# Substitutions in a minibinder against UPF0213 protein ORF82

The target is UPF0213 protein ORF82, from Baculoviridae.

Target sequence: MSLYRSKVWCVYIVRRDDGQLYTGITSDLSRRLGEHARGVGARCLRGAKRLQLLYCSASAYDHKTAAQMEYHLKRKRGKYFKLRLIKAQPRFLHQYLSADKPLR

Starting binder: SEEFVREIGRVLSTKIAQDQRHARELARKSERYRGQAEELLRRLAAAAEMRNIEPQARTWTRVSQRLRELERAAQ

Modelled complex:
């Protein structure tokens, strides 16, 4: 599969040391986790003394789809939905949220 | 910190184990792609032993993407 593929994105959820959940997306999970470990990640995560990765999806989505799922989790679903999602560890997030999203 | 690395490693280990199961299934069901699936299993086993989260996440991500491609081709 193809030399012309655009970057693929995943959705992830981290817990801050204050217990709050943060949902993010990235096209390079390795680099993003390294940034968080070094304290240079997203502005709302800077200064946290400890971050805990709780979930990551497959890197299977274009940016628009990953951003839509991120928005859904941030704005349309409460904490308990996210905790159930984290427990389930779905391989493909779109299937957990909606059965109809195509994979890339 | 070492605490962060251990916690991240737990989620990555779960994802690696999930993909090992899927790669074994592909190898069992597809003679055409068996060799490639077995290579991905070897890469996942190596990733499971990594202590550094960045190369572990990088390897898992690349293997997961390739596994999805093979699964799609085998349909």
């Amino acid at each position: 599969m193809s030399l012309y593929r655009s970057k693929v994105w995943c959705v992830y959820i981290v817990r801050r040391d204050d217990g709050q959940l943060y949902t993010g997306i990235t096209s390079d999970l390795s680099r993003r986790l390294g940034e968080h470990a070094r304290g240079v990640g997203a502005r709302c995560l800077r200064g946290a003394k400890r971050l805990q990765l709780l979930y990551c999806s497959a890197s299977a989505y274009d940016h628009k789809t990953a951003a839509q799922m991120e928005y859904h989790l941030k704005r349309k679903r409460g904490k308990y939905f996210k905790l159930r999602l984290i427990k389930a560890q779905p391989r493909f997030l779109h299937q957990y949220l909606s059965a109809d999203k195509p994979l890339r | 910190s070492e605490e962060f690395v251990r916690e991240i490693g737990r989620v990555l280990s779960t994802k690696i184990a999930q993909d090992q199961r899927h790669a074994r299934e592909l190898a069992r069901k597809s003679e055409r792609y068996r060799g490639q699936a077995e290579e991905l299993l070897r890469r996942l086993a190596a990733a499971a032993e990594m202590r550094n989260i960045e190369p572990q996440a990088r390897t898992w991500t690349r293997v997961s993407q390739r596994l999805r491609e093979l699964e799609r081709a085998a349909q």

All structures here are computed rather than measured, so read every effect on binding as a prediction.

## Design 1: E7F

Problem: Is E7F a favourable change for binding the target?

Solution: No, it is predicted to be strongly unfavourable. E7, on binder helix 1, rests against target Q52. With phenylalanine there, the binder has no reliable placement, perhaps because the rigid ring is too bulky. The starting binder remains the reference, the best design so far.

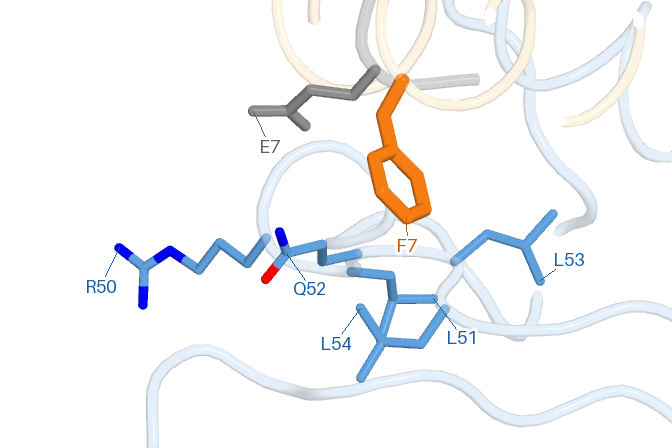
E7F near target Q52 and L53, with the old side chain in gray, the new one in orange and target residues in blue. Dashes in these pictures mark polar contacts in a single prediction; the text follows the consensus of the predictions, so the two can differ.

## Design 2: K15Q

Problem: Is K15Q worth making in the binder?

Solution: Probably not; binding is predicted to fall sharply. K15, on helix 1, lies against target Y55 and C56 and hydrogen-bonds to Q89 and the backbones of C56 and P90. Glutamine is shorter and uncharged, so it probably cannot reproduce these bonds, and no convincing complex emerges.

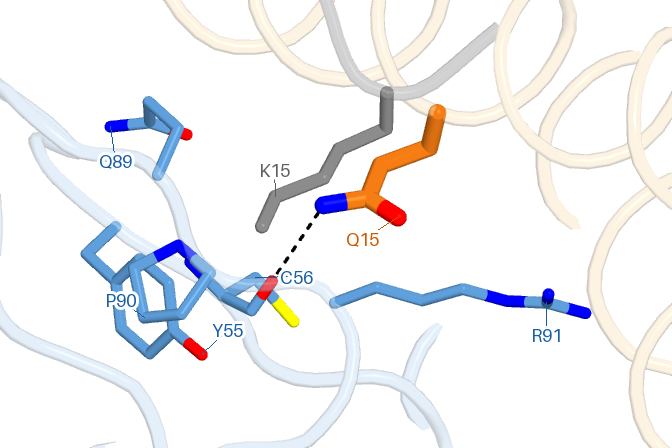
K15Q beside target Y55, C56, Q89 and P90.

## Design 3: R72Y

Problem: Would you expect R72Y to destabilise the complex?

Solution: Yes, the complex is predicted to be less stable. R72, on binder helix 3, has no consistent target contact, yet replacing its charged side chain with an aromatic one leaves the binding arrangement uncertain. The contacts do not explain this loss.

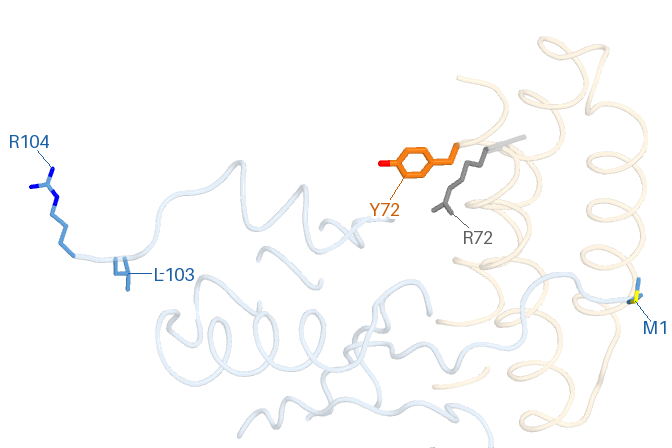
R72Y with target M1, L103 and R104.

## Design 4: W60E

Problem: Could you say whether W60E favours binding?

Solution: It does not; predicted binding is far worse. W60, on helix 3, covers target L29 and C56. Glutamate offers a charge in place of a broad ring, probably a poor match for this nonpolar patch, and the variant cannot be placed with confidence.

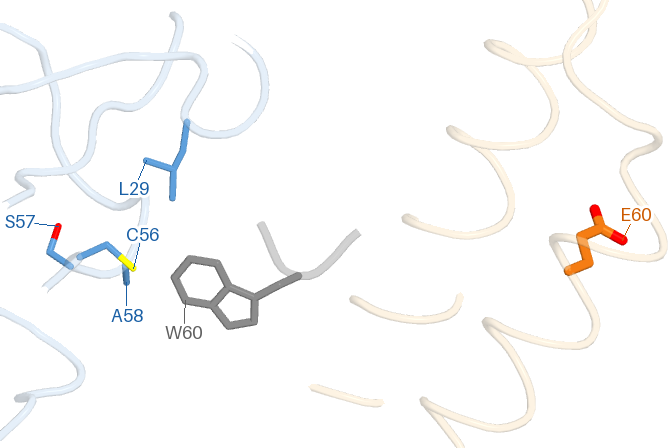
W60E overlaid on the reference pose, near target L29 and C56.

## Design 5: I53Y

Problem: Consider I53Y for the binder. Worth it?

Solution: Probably, yes. A gain in binding is predicted. I53, on helix 3, touches target L33, while tyrosine reaches both L33 and G34. Glycine has no side chain, which may let the ring lie close to the target helix.

Elsewhere, binder S1 gains a backbone hydrogen bond with target A37, and binder W60 reaches target A58. Binder E54 now rests against target S30, but loses its hydrogen bond there, its G34 contact and its R38 salt bridge. I53Y is carried forward in the new reference.

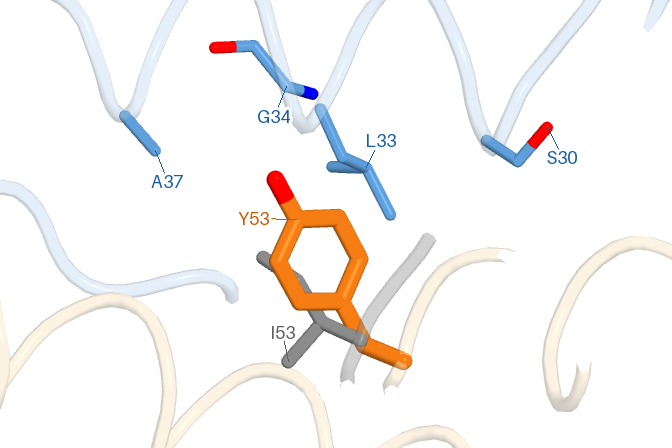
I53Y beside target S30, L33, G34 and A37.

## Design 6: K15N

Problem: Is K15N likely to destabilise the complex?

Solution: Yes, a large loss of stability is predicted. Asparagine is even shorter than glutamine and probably cannot reach from helix 1 to the target backbone at C56 and P90, as lysine does. No dependable binding mode remains.

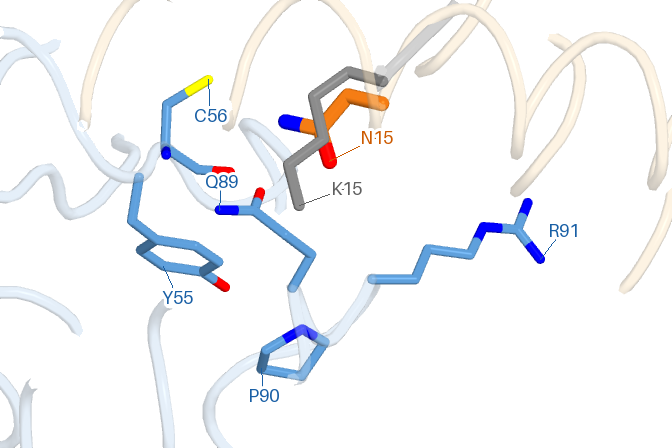
K15N overlaid on the reference pose, near target Y55, C56 and P90.

## Design 7: Y53H

Problem: Is Y53H a favourable substitution?

Solution: No, binding is expected to be much weaker, and the binder's position becomes unclear. Histidine keeps a ring at this helix 3 site, but a smaller, more polar one. Since isoleucine is also workable here, the patch around target L33 and G34 seems to need hydrophobic surface more than just any ring.

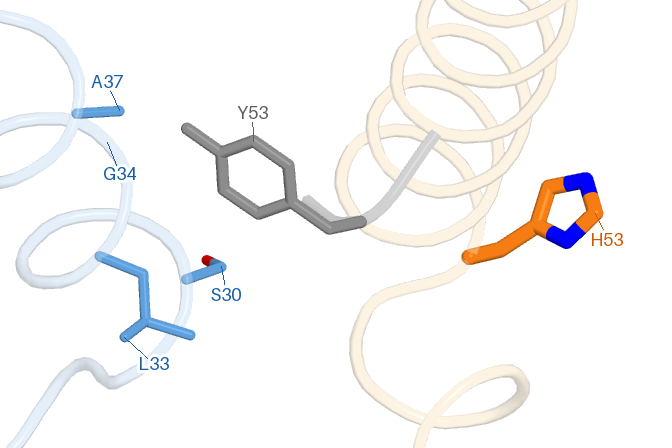
Y53H overlaid on the reference pose, near target L33 and G34.

## Design 8: I8A

Problem: What about I8A? Is it worthwhile?

Solution: Probably, yes; predicted binding improves. I8, on helix 1, touches target L33 and L53, whereas alanine keeps only L33. Meanwhile, the backbone of binder E54 regains its hydrogen bond to target S30. A small, helix-favouring residue may let the binder settle more comfortably. The reference now carries I8A+I53Y.

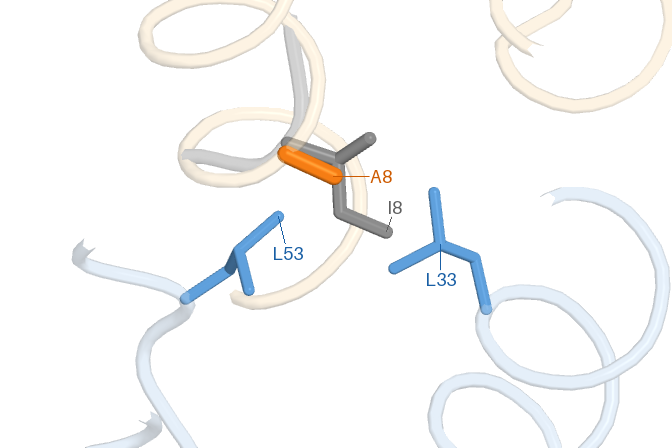
I8A beside target L33 and L53.

## Design 9: Q65L

Problem: Would Q65L destabilise the complex?

Solution: No, computed stability stays about the same. Q65, on helix 3, touches target V8 and hydrogen-bonds to the backbone of S59. Leucine keeps the V8 contact but cannot form that bond, suggesting that the bond adds little or that nonpolar contact compensates. The reference is unchanged.

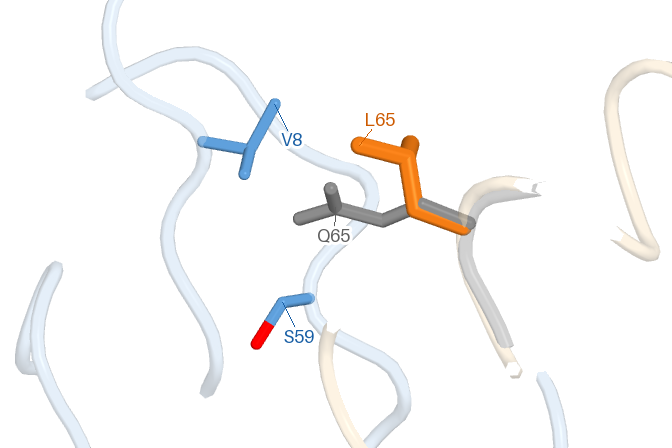
Q65L beside target V8 and S59.

## Design 10: Q18M

Problem: Would you call Q18M favourable for binding?

Solution: No, it is predicted to be unfavourable. Q18, on helix 1, hydrogen-bonds to the backbone of target Q89, while methionine leans on target R91 instead. Binder A8 picks up target L53, but binder R58 loses its bond to target S30 and binder W60 leaves target A58. The new packing apparently does not repay these losses.

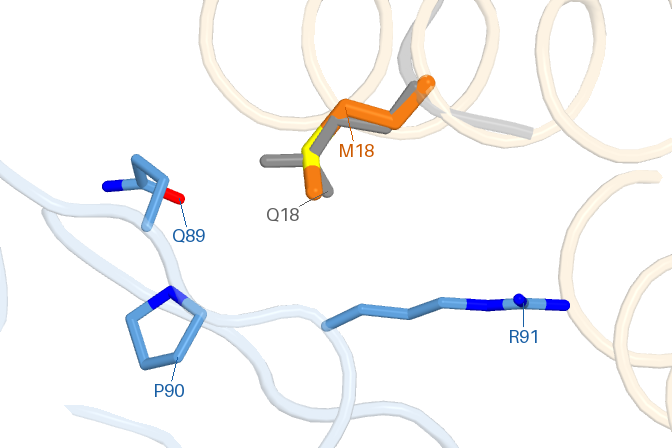
Q18M beside target Q89, P90 and R91.

## Design 11: F4Y

Problem: Is F4Y worth adopting?

Solution: Not for binding; little change is expected. F4, on helix 1, nestles among target L33, H36, A37, L51, Q52 and L53, of which tyrosine retains L51 and Q52. Binder Y53 gains a hydrogen bond to the backbone of target L33, while binder E3 loses its salt bridge to target R50. These shifts may offset one another, and the reference keeps F4.

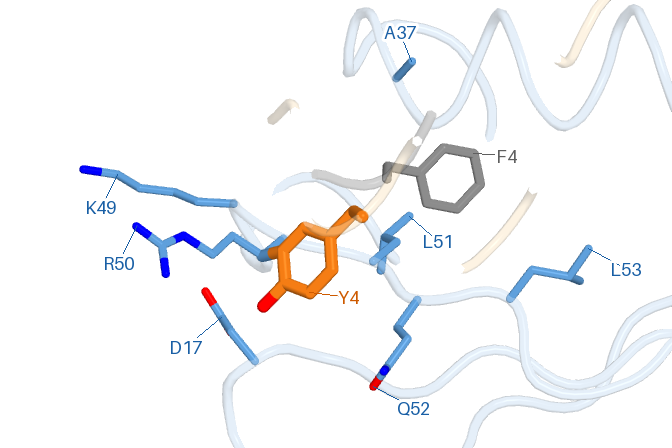
F4Y near target A37, R50, L51, Q52 and L53.

## Design 12: K15T

Problem: Should we expect K15T to destabilise the complex?

Solution: Yes, the modelled complex is far less stable, with no trustworthy pose. Threonine is short, branched and less suited to a helix. Like glutamine and asparagine, it lacks the length and charge that probably let binder K15 engage the backbone of target C56 and P90.

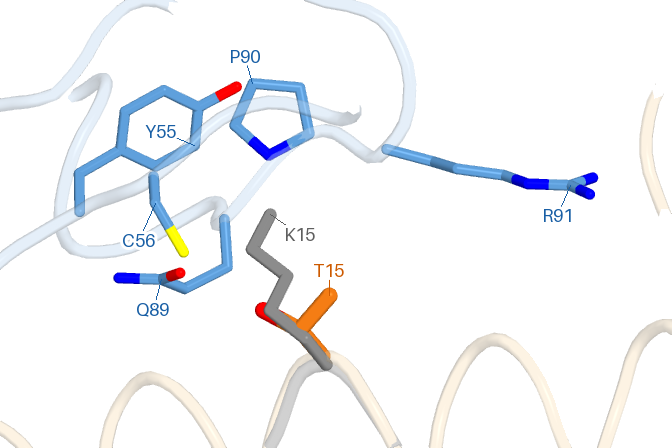
K15T overlaid on the reference pose, near target Y55, C56 and P90.

## Design 13: F4M

Problem: Does F4M favour binding to the target?

Solution: No, a steep drop is predicted, and the binder has no well-defined placement. Methionine is hydrophobic but flexible. Because tyrosine is tolerated at this helix 1 position, the target surface around L51 and Q52 appears to prefer a flat aromatic ring.

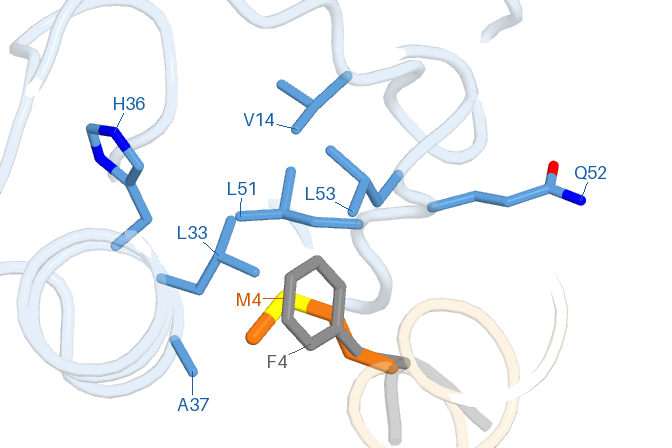
F4M among target L33, H36, A37, L51, Q52 and L53.

## Design 14: E3Q

Problem: Thinking about E3Q for the binder: worth it?

Solution: Not for binding, which is predicted to stay about level. E3, on helix 1, lies against target R50 and forms a salt bridge with it. Glutamine keeps the contact without the charge pairing, and binder A57 gains contact with target L29. The salt bridge seems dispensable, though E3 stays in the reference.

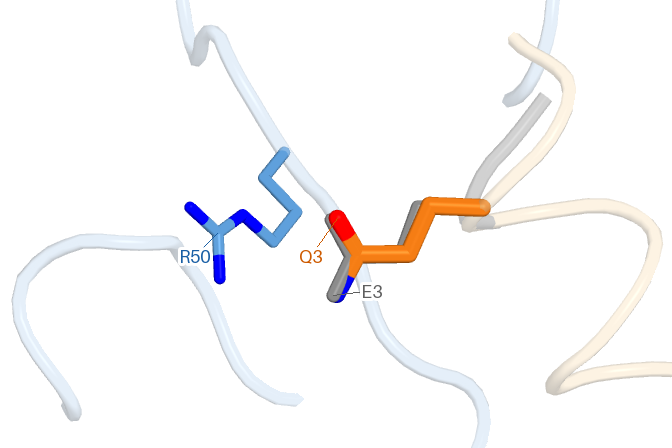
E3Q beside target R50.

## Design 15: E7S

Problem: Would you expect E7S to destabilise the complex?

Solution: No, it is predicted to stabilise it greatly. In the reference, E7 on helix 1 touches and hydrogen-bonds to target Q52. Serine contacts both Q52 and L53, and bonds to the L53 backbone instead. Binder E3 now touches and hydrogen-bonds to target Q52, and binder F4 forms a backbone-to-backbone bond with target L51.

A small polar side chain probably lets the helix approach this target strand more closely, which also fits the poor result with bulky phenylalanine. E7S joins the reference.

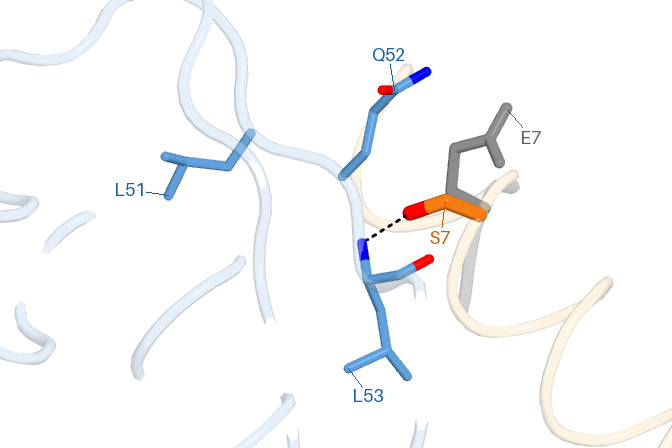
E7S beside target L51, Q52 and L53.

## Design 16: L12Y

Problem: Is L12Y a favourable change for the binder?

Solution: No, predicted binding is much worse. L12, on helix 1, only grazes target L33, whereas tyrosine presses against L29, L33, L53 and C56. Binder A8 gains target L53, but binder S1 loses its bond with target A37, and binder F4 loses target H36 and L53. The larger ring may wedge the start of the helix away from the target.

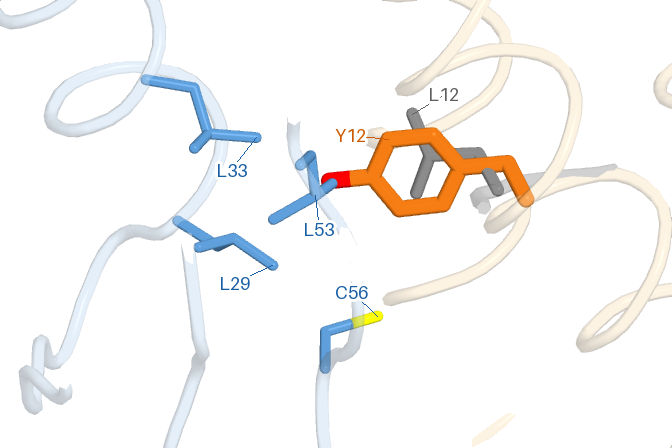
L12Y among target L29, L33, L53 and C56.

## The best design: E7S+I8A+I53Y

The best design overall carries E7S+I8A+I53Y and is predicted to bind far better than the starting binder.

Final sequence: SEEFVRSAGRVLSTKIAQDQRHARELARKSERYRGQAEELLRRLAAAAEMRNYEPQARTWTRVSQRLRELERAAQ

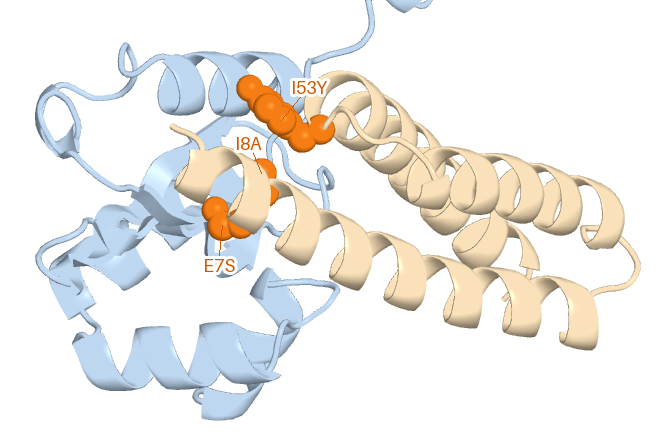
The final complex, with the target in pale blue, the binder in pale orange and the side chains of E7S+I8A+I53Y as orange spheres.

## What this target wants from a binder

On binder helix 1, the predictions favour an aromatic ring at position 4, a small hydrogen-bonding serine at 7 and a compact alanine at 8, facing the region around target L33 and L51 to L53. Further along, they favour lysine at 15 and glutamine at 18, both of which reach the target backbone.

On helix 3, they favour large, mostly hydrophobic rings: tyrosine at 53 against target L33 and G34, and tryptophan at 60 against target L29, C56 and A58. Binder positions 3 and 65 look more forgiving, accepting glutamine and leucine respectively.

The predictions argue against bulky rings at binder positions 7 and 12, shorter neutral residues at 15, methionine at 4 or 18, histidine at 53, glutamate at 60 and, for unclear reasons, tyrosine at 72. Overall, they suggest keeping the large anchors and giving helix 1 room to lie close to the target.